# Mutating a minibinder on a strand edge of a cupin domain

The binder covered an exposed strand edge of the target, a cupin type-2 domain-containing protein from Actinomycetes, along with a neighbouring hydrophobic patch bordered by polar side chains.

Target sequence: MAISETQIDNGIFRVTKWVIEPGGAIPMHRHEFEYVVVPLVNDTMYVTNADGSEIAAELRIGQSYTRPAGAEHTVANRGTATIVFVETEKLS

Starting minibinder, 92 residues: SNMDPMELAEKINEIVNEVAKEEGVKIKKLVVQTRPLEDEEEFLKELEEPKFSERGIEMGGINIILEPEASEELKEKIAERIIKRIKELIAQ

The predicted pose of the binder on its target:
Amino acid sequence: MAISETQIDNGIFRVTKWVIEPGGAIPMHRHEFEYVVVPLVNDTMYVTNADGSEIAAELRIGQSYTRPAGAEHTVANRGTATIVFVETEKLS
Amino acid sequence: SNMDPMELAEKINEIVNEVAKEEGVKIKKLVVQTRPLEDEEEFLKELEEPKFSERGIEMGGINIILEPEASEELKEKIAERIIKRIKELIAQ
Repeated sequence: MAISETQIDNGIFRVTKWVIEPGGAIPMHRHEFEYVVVPLVNDTMYVTNADGSEIAAELRIGQSYTRPAGAEHTVANRGTATIVFVETEKLS
Repeated sequence: SNMDPMELAEKINEIVNEVAKEEGVKIKKLVVQTRPLEDEEEFLKELEEPKFSERGIEMGGINIILEPEASEELKEKIAERIIKRIKELIAQ
């Protein structure tokens, strides 16, 4: 199971906390806006792009990264611990 | 200018797919593991030490499974071309 909670949406930034339980996934989705990912755990999540290629994304607390608008993928937790991260979208 | 680990992994996916297409081979599975930014020297060291199996190439956290199997010579050629292009990418 994957659960989201939008914490901020002020027309400039939209901040969403994601929680992915062990074995859970965010289904295929496309991002309209460029965004930053801020990990809240150390773990590995698997990002599968629409073309089938896959990234084993190592999440590290304190190591943020960006993603472009138009990114389209699934995000899976194949481990035994809960994955938590925050996405900050730049709306304007 | 600065390429974050996730952006690098996506570019590597692109390079691997491009080389496979040029060499006329089919990729069954492609997984790229991300790395912290400070680990570039270790990444480059691991990248230059490819490991080969009947179907696969593994180097620097890049895991490629081909279908059908390719000759040892072809796998070595593919690895060399991927390594060269990744090094050129990082040097920009």

Binder residues L30, V32 and T34 made backbone hydrogen bonds to target E54 and A56. The binder's first helix lay across target I55, A57, Y65 and R67. All structures and outcomes here were predicted by computation, and none was measured in an experiment.

## 1. A9->L

If tested, A9->L would be expected to come out far behind the running best, at this point the starting design. Binder A9, in the first helix, had rested against target I55. The variant could not be placed reliably on the target, perhaps because leucine did not fit the space occupied by a methyl group. Alanine was kept.

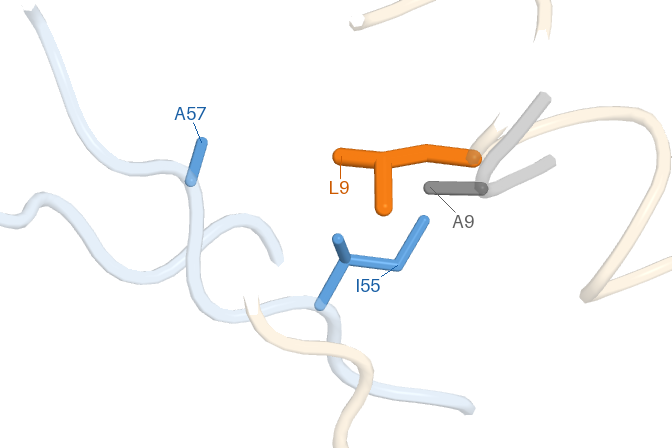
Binder A9->L near target I55 and A57, with the old side chain gray, the new one orange and target residues blue. These views use one predicted model apiece and draw its polar contacts as dashes; only those that persist from model to model count as bonds in the text.

## 2. D4->Q, N13->Y and V32->H

Together, D4->Q, N13->Y and V32->H were predicted to be about neutral for affinity. Binder loop residue Q4 stayed against target Y65 but lost its hydrogen bonds to target T66, which binder E7 took up. In the helix, Y13 added a hydrogen bond to target D51, while binder E10 let go of target N49 and I55. H32 preserved the strand pairing. Gains and losses may have cancelled, and the mutations were dropped.

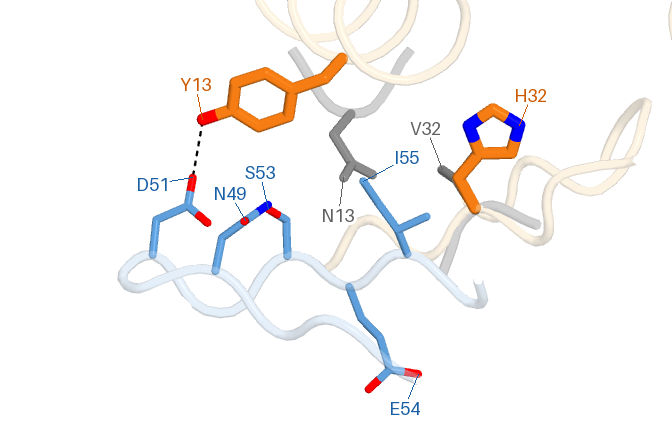
Binder N13->Y and V32->H with target N49, D51, S53, E54 and I55.

## 3. E10->D, N17->Q and P68->K

Benchmarked against the running best, the variant with E10->D, N17->Q and P68->K ranked higher for predicted binding. The shorter D10 kept the helix's salt bridge to target R67 but no longer reached target N49 or I55. Binder Q17 only grazed the target, and loop position 68 made no lasting contact before or after. Binder N13 gained a hydrogen bond to target S53, and binder P36 met target R60. No single mutation could be credited, and all three were carried forward.

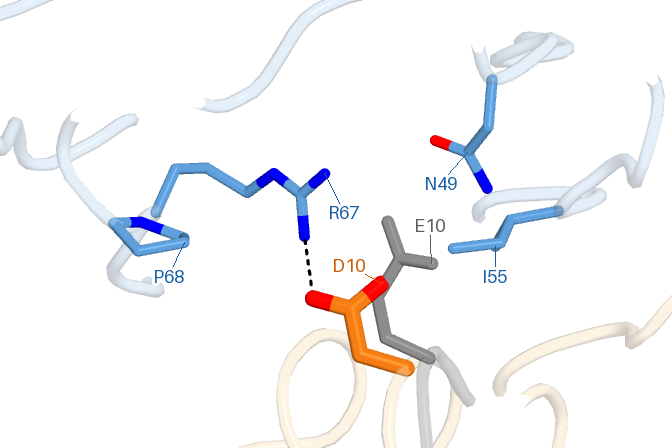
Binder E10->D with target N49, I55 and R67.

## 4. K29->H

Carrying K29->H, the binder formed a modelled interaction that roughly matched that of the running best. Lysine at this strand position had only brushed target E54. Histidine settled against it, and binder Q17 gained a hydrogen bond to target D51. The extra contacts brought no clear benefit, so lysine stayed.

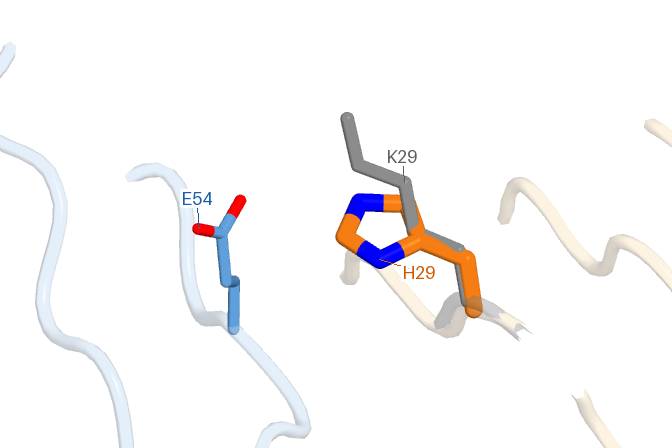
Binder K29->H beside target E54.

## 5. M6->I

With M6->I, predicted binding was essentially preserved. Methionine had reached from the first helix to target I55, A57, Y65 and R67. Isoleucine held all but I55, which binder D10 now touched. Another hydrophobic side chain apparently served about as well, but methionine was retained.

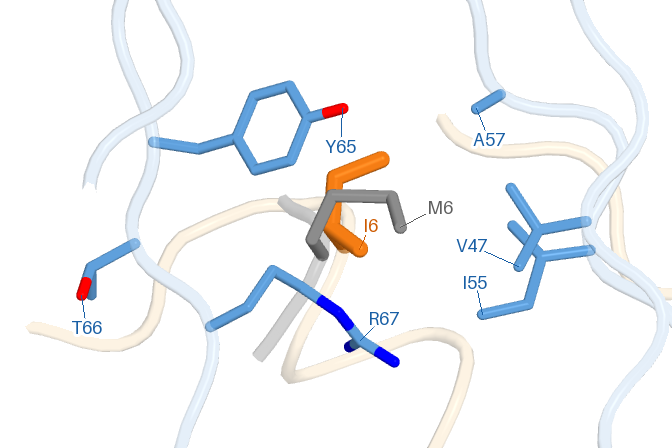
Binder M6->I with target I55, A57, Y65 and R67.

## 6. N13->L

In a test, N13->L would be expected to finish far ahead of the running best. This helix position traded a hydrogen bond to target S53 for packing against target S53 and I55, and binder Q17 gained a hydrogen bond to target D51. Leucine probably covered the nonpolar I55 without the cost of stripping water from an amide. The variant became the running best.

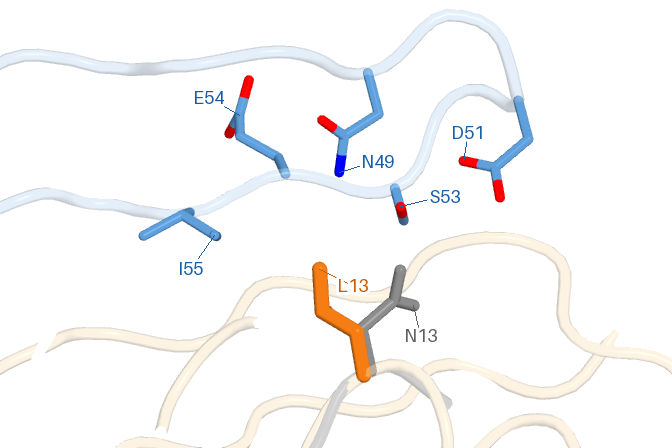
Binder N13->L with target D51, S53 and I55.

## 7. M6->D

In the modelled complex, M6->D reduced affinity sharply. Aspartate still touched target Y65 and R67 and formed a salt bridge with the latter, but lost methionine's contacts with target V47, I55 and A57. The ion pair seemingly could not repay the lost hydrophobic packing, and the mutation was discarded.

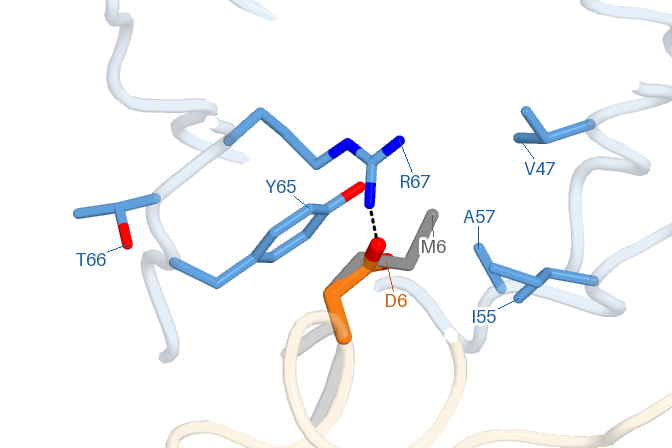
Binder M6->D with target V47, I55, A57, Y65 and R67.

## 8. D4->E

Compared with the running best, D4->E ranked higher for computed binding. Like aspartate, glutamate lay against target Y65 and hydrogen-bonded to the backbone and side chain of target T66. Elsewhere, binder T34 added a hydrogen bond to the target A56 backbone, binder R35 came against target E58 near target R60, and binder Q33 lost its bond to E58. The longer loop side chain may have let the binder sit more comfortably. E4 was carried forward.

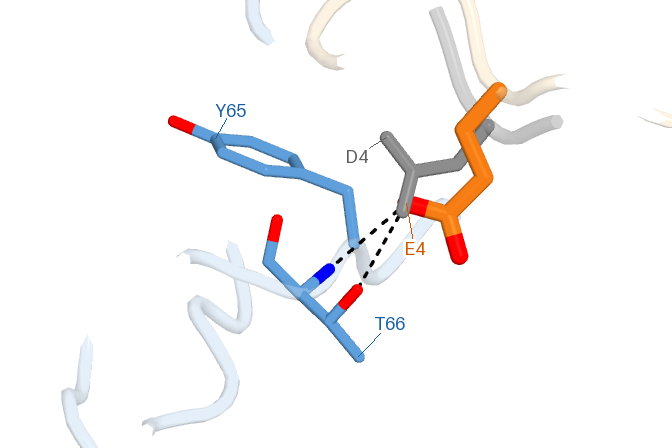
Binder D4->E with target Y65 and T66.

## 9. V32->I

With V32->I, the binder's predicted interaction was far weaker than that of the running best. The strand's backbone bonds to target E54 and A56 survived, but binder T34 lost its packing against target A57, and binder R35 left target E58 and R60. The added bulk may have shifted the neighbouring segment, although the contacts did not fully explain so large a loss. Valine stayed.

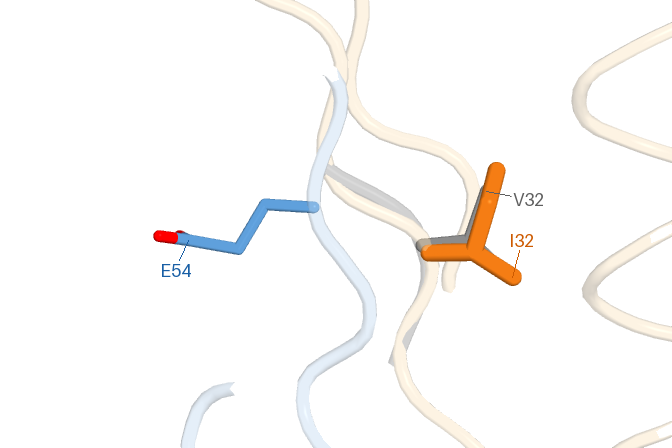
Binder V32->I beside target E54.

## 10. Q17->L

The Q17->L mutation left predicted binding about unchanged. Leucine gave up the helix's hydrogen bond to target D51 and merely skimmed that residue, while binder E38 gained packing against target R60. This peripheral bond appeared dispensable, but glutamine was kept.

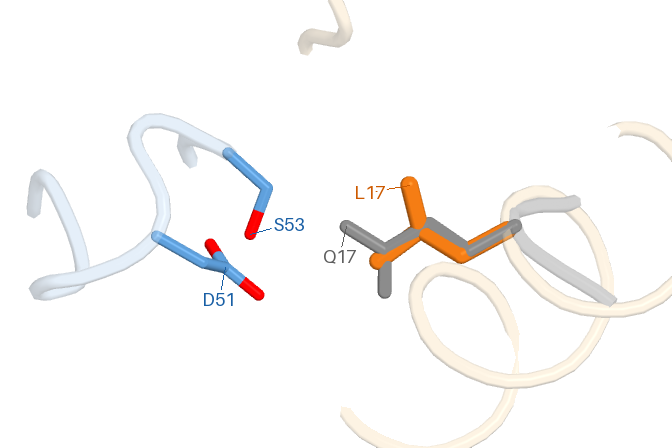
Binder Q17->L with target D51 and S53.

## 11. M6->E

If tested, M6->E would be expected to fall behind the running best. Glutamate touched only target Y65, abandoning target I55, A57 and R67. The penalty was smaller than with aspartate, but both acids suggested that this patch needed nonpolar cover. Methionine remained.

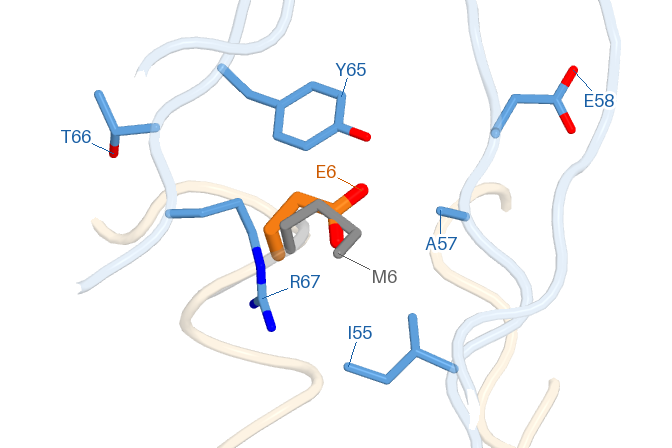
Binder M6->E with target I55, A57, Y65 and R67.

## 12. V31->N

For the bound complex, V31->N was computed to be roughly affinity-neutral. Valine on the binder strand had leaned on target E54, whereas asparagine hydrogen-bonded to it. Either contact seemed acceptable, and the mutation was not adopted.

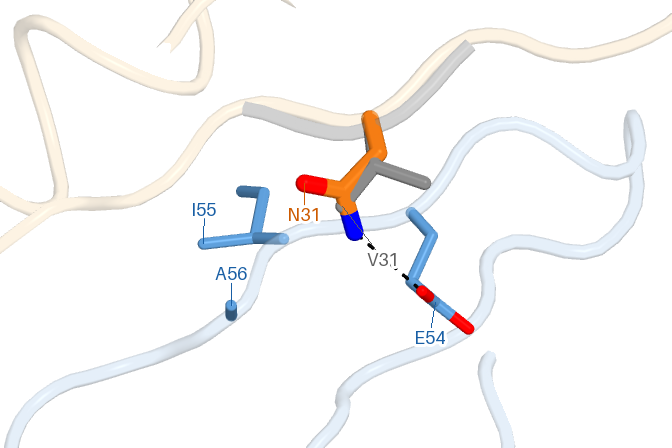
Binder V31->N with target E54, I55 and A56.

## 13. L13->E

Set against the running best, L13->E ranked far lower for predicted binding. Glutamate still touched target I55 and gained a hydrogen bond to target N49, but packing against target S53 disappeared, as did the bond from binder Q17 to target D51. A charge beside nonpolar I55 and near acidic D51 was probably costly. Leucine was retained.

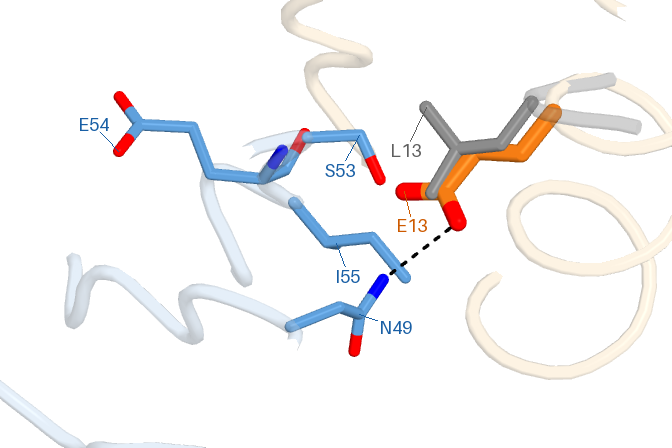
Binder L13->E with target N49, S53, E54 and I55.

## 14. R35->M

Carrying R35->M, the binder made a weaker modelled interaction than the running best. Arginine, in the second helix, had lain against target E58 despite the like charge of target R60 nearby. Methionine found no stable contact, and binder E38 lost its salt bridge to R60. New links from binder K29 to target E54 and binder Q33 to target E58 evidently did not compensate, so arginine stayed.

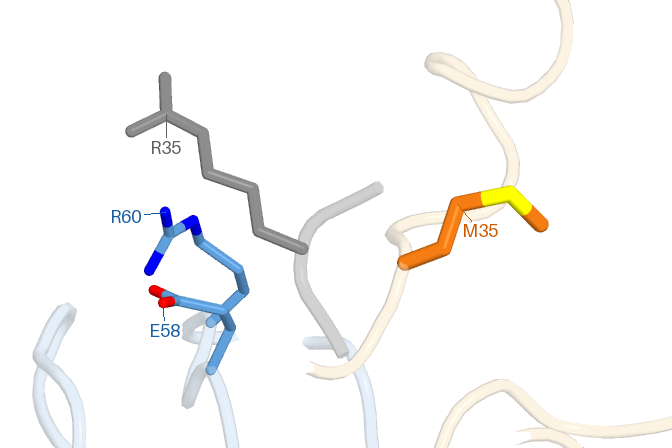
Binder R35->M with target E58 and R60.

## 15. Q33->A

In the Q33->A variant, computed binding was largely preserved. Glutamine on the binder strand had rested on target A56, which alanine scarcely reached, and binder E38 gained packing against target R60. The glutamine side chain appeared to contribute little, and the running best was unchanged.

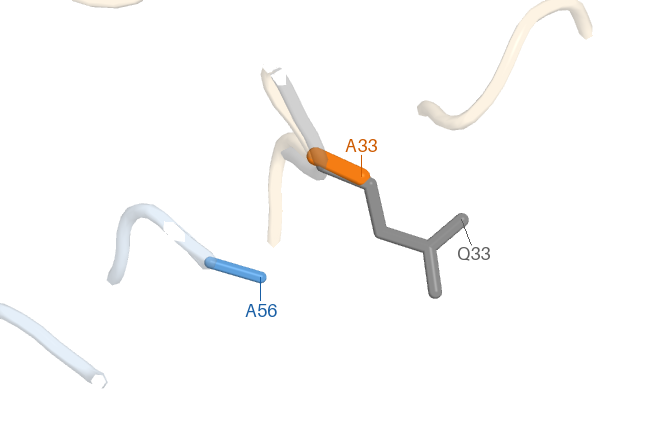
Binder Q33->A beside target A56.

## 16. L30->H

Put to a test, L30->H would be expected to trail the running best. Both residues at this strand position touched target S53 and made a backbone hydrogen bond with target E54, so the contacts did not explain the loss. Leucine was kept.

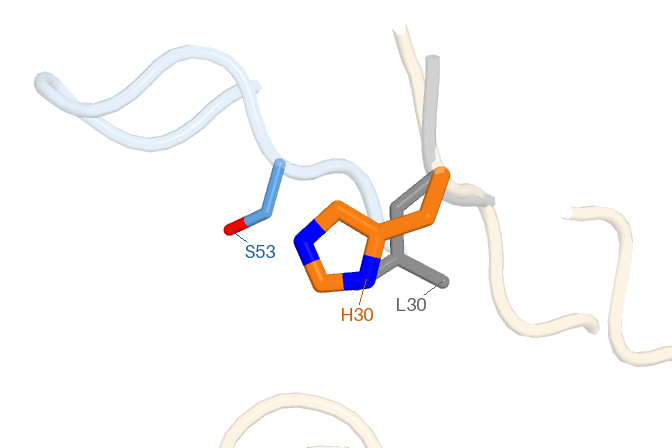
Binder L30->H beside target S53.

## 17. E4->A, Q17->S and V32->E

Combined, E4->A, Q17->S and V32->E were predicted to reduce affinity greatly. Binder A4 lost the hydrogen bonds to target T66 and hardly reached target Y65, although binder E7 gained a bond to T66. Binder S17 lost target D51. E32 kept the backbone pairing but brought an acid near target E54, while binder V31 and R35 lost their packing. The damage could not be assigned to one mutation, and none was adopted.

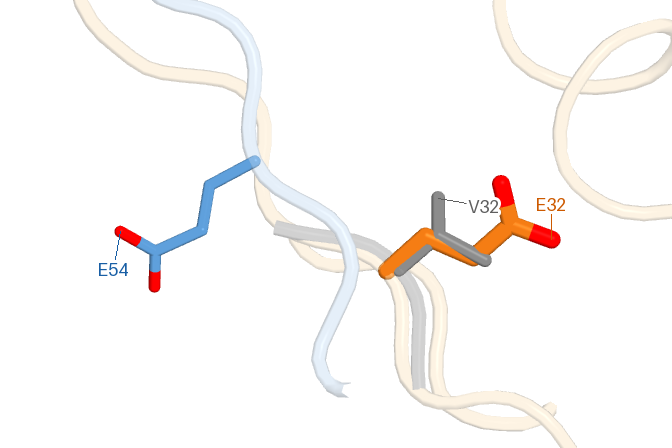
Binder V32->E beside target E54.

## The final design and what the target favored

The overall best was the variant from trial 8, carrying D4->E, E10->D, N13->L, N17->Q and P68->K. It was predicted to bind far better than the start, with a confidently modelled interface.

Final sequence: SNMEPMELADKILEIVQEVAKEEGVKIKKLVVQTRPLEDEEEFLKELEEPKFSERGIEMGGINIILEKEASEELKEKIAERIIKRIKELIAQ

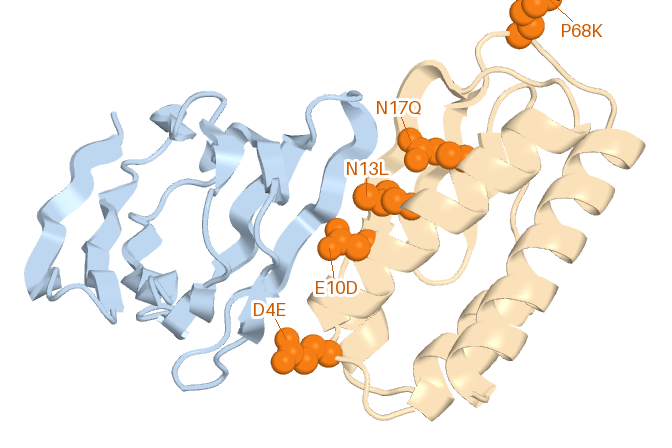
The whole final complex, with the target pale blue, the binder pale orange and side chains that differ from the start as orange spheres.

The predictions favored a binder that paired its backbone with target E54 and A56 and covered the patch around target I55 with nonpolar helix side chains. On the binder, that meant methionine or isoleucine at 6, a small alanine at 9 and leucine at 13. Along the strand, they preferred leucine to histidine at 30 and valine to isoleucine at 32.

Around this core, they favored binder E4 bonded to target T66 and binder R35 against target E58, while either acid at binder position 10 paired with target R67. Binder positions 17, 29, 31 and 33 tolerated the single mutations tried. The changes to avoid, by these predictions, were acids at binder positions 6 or 13, added bulk at 9 and loss of the arginine at 35. Positions 30 and 32 also called for caution, since intact backbone pairing did not ensure that predicted binding held.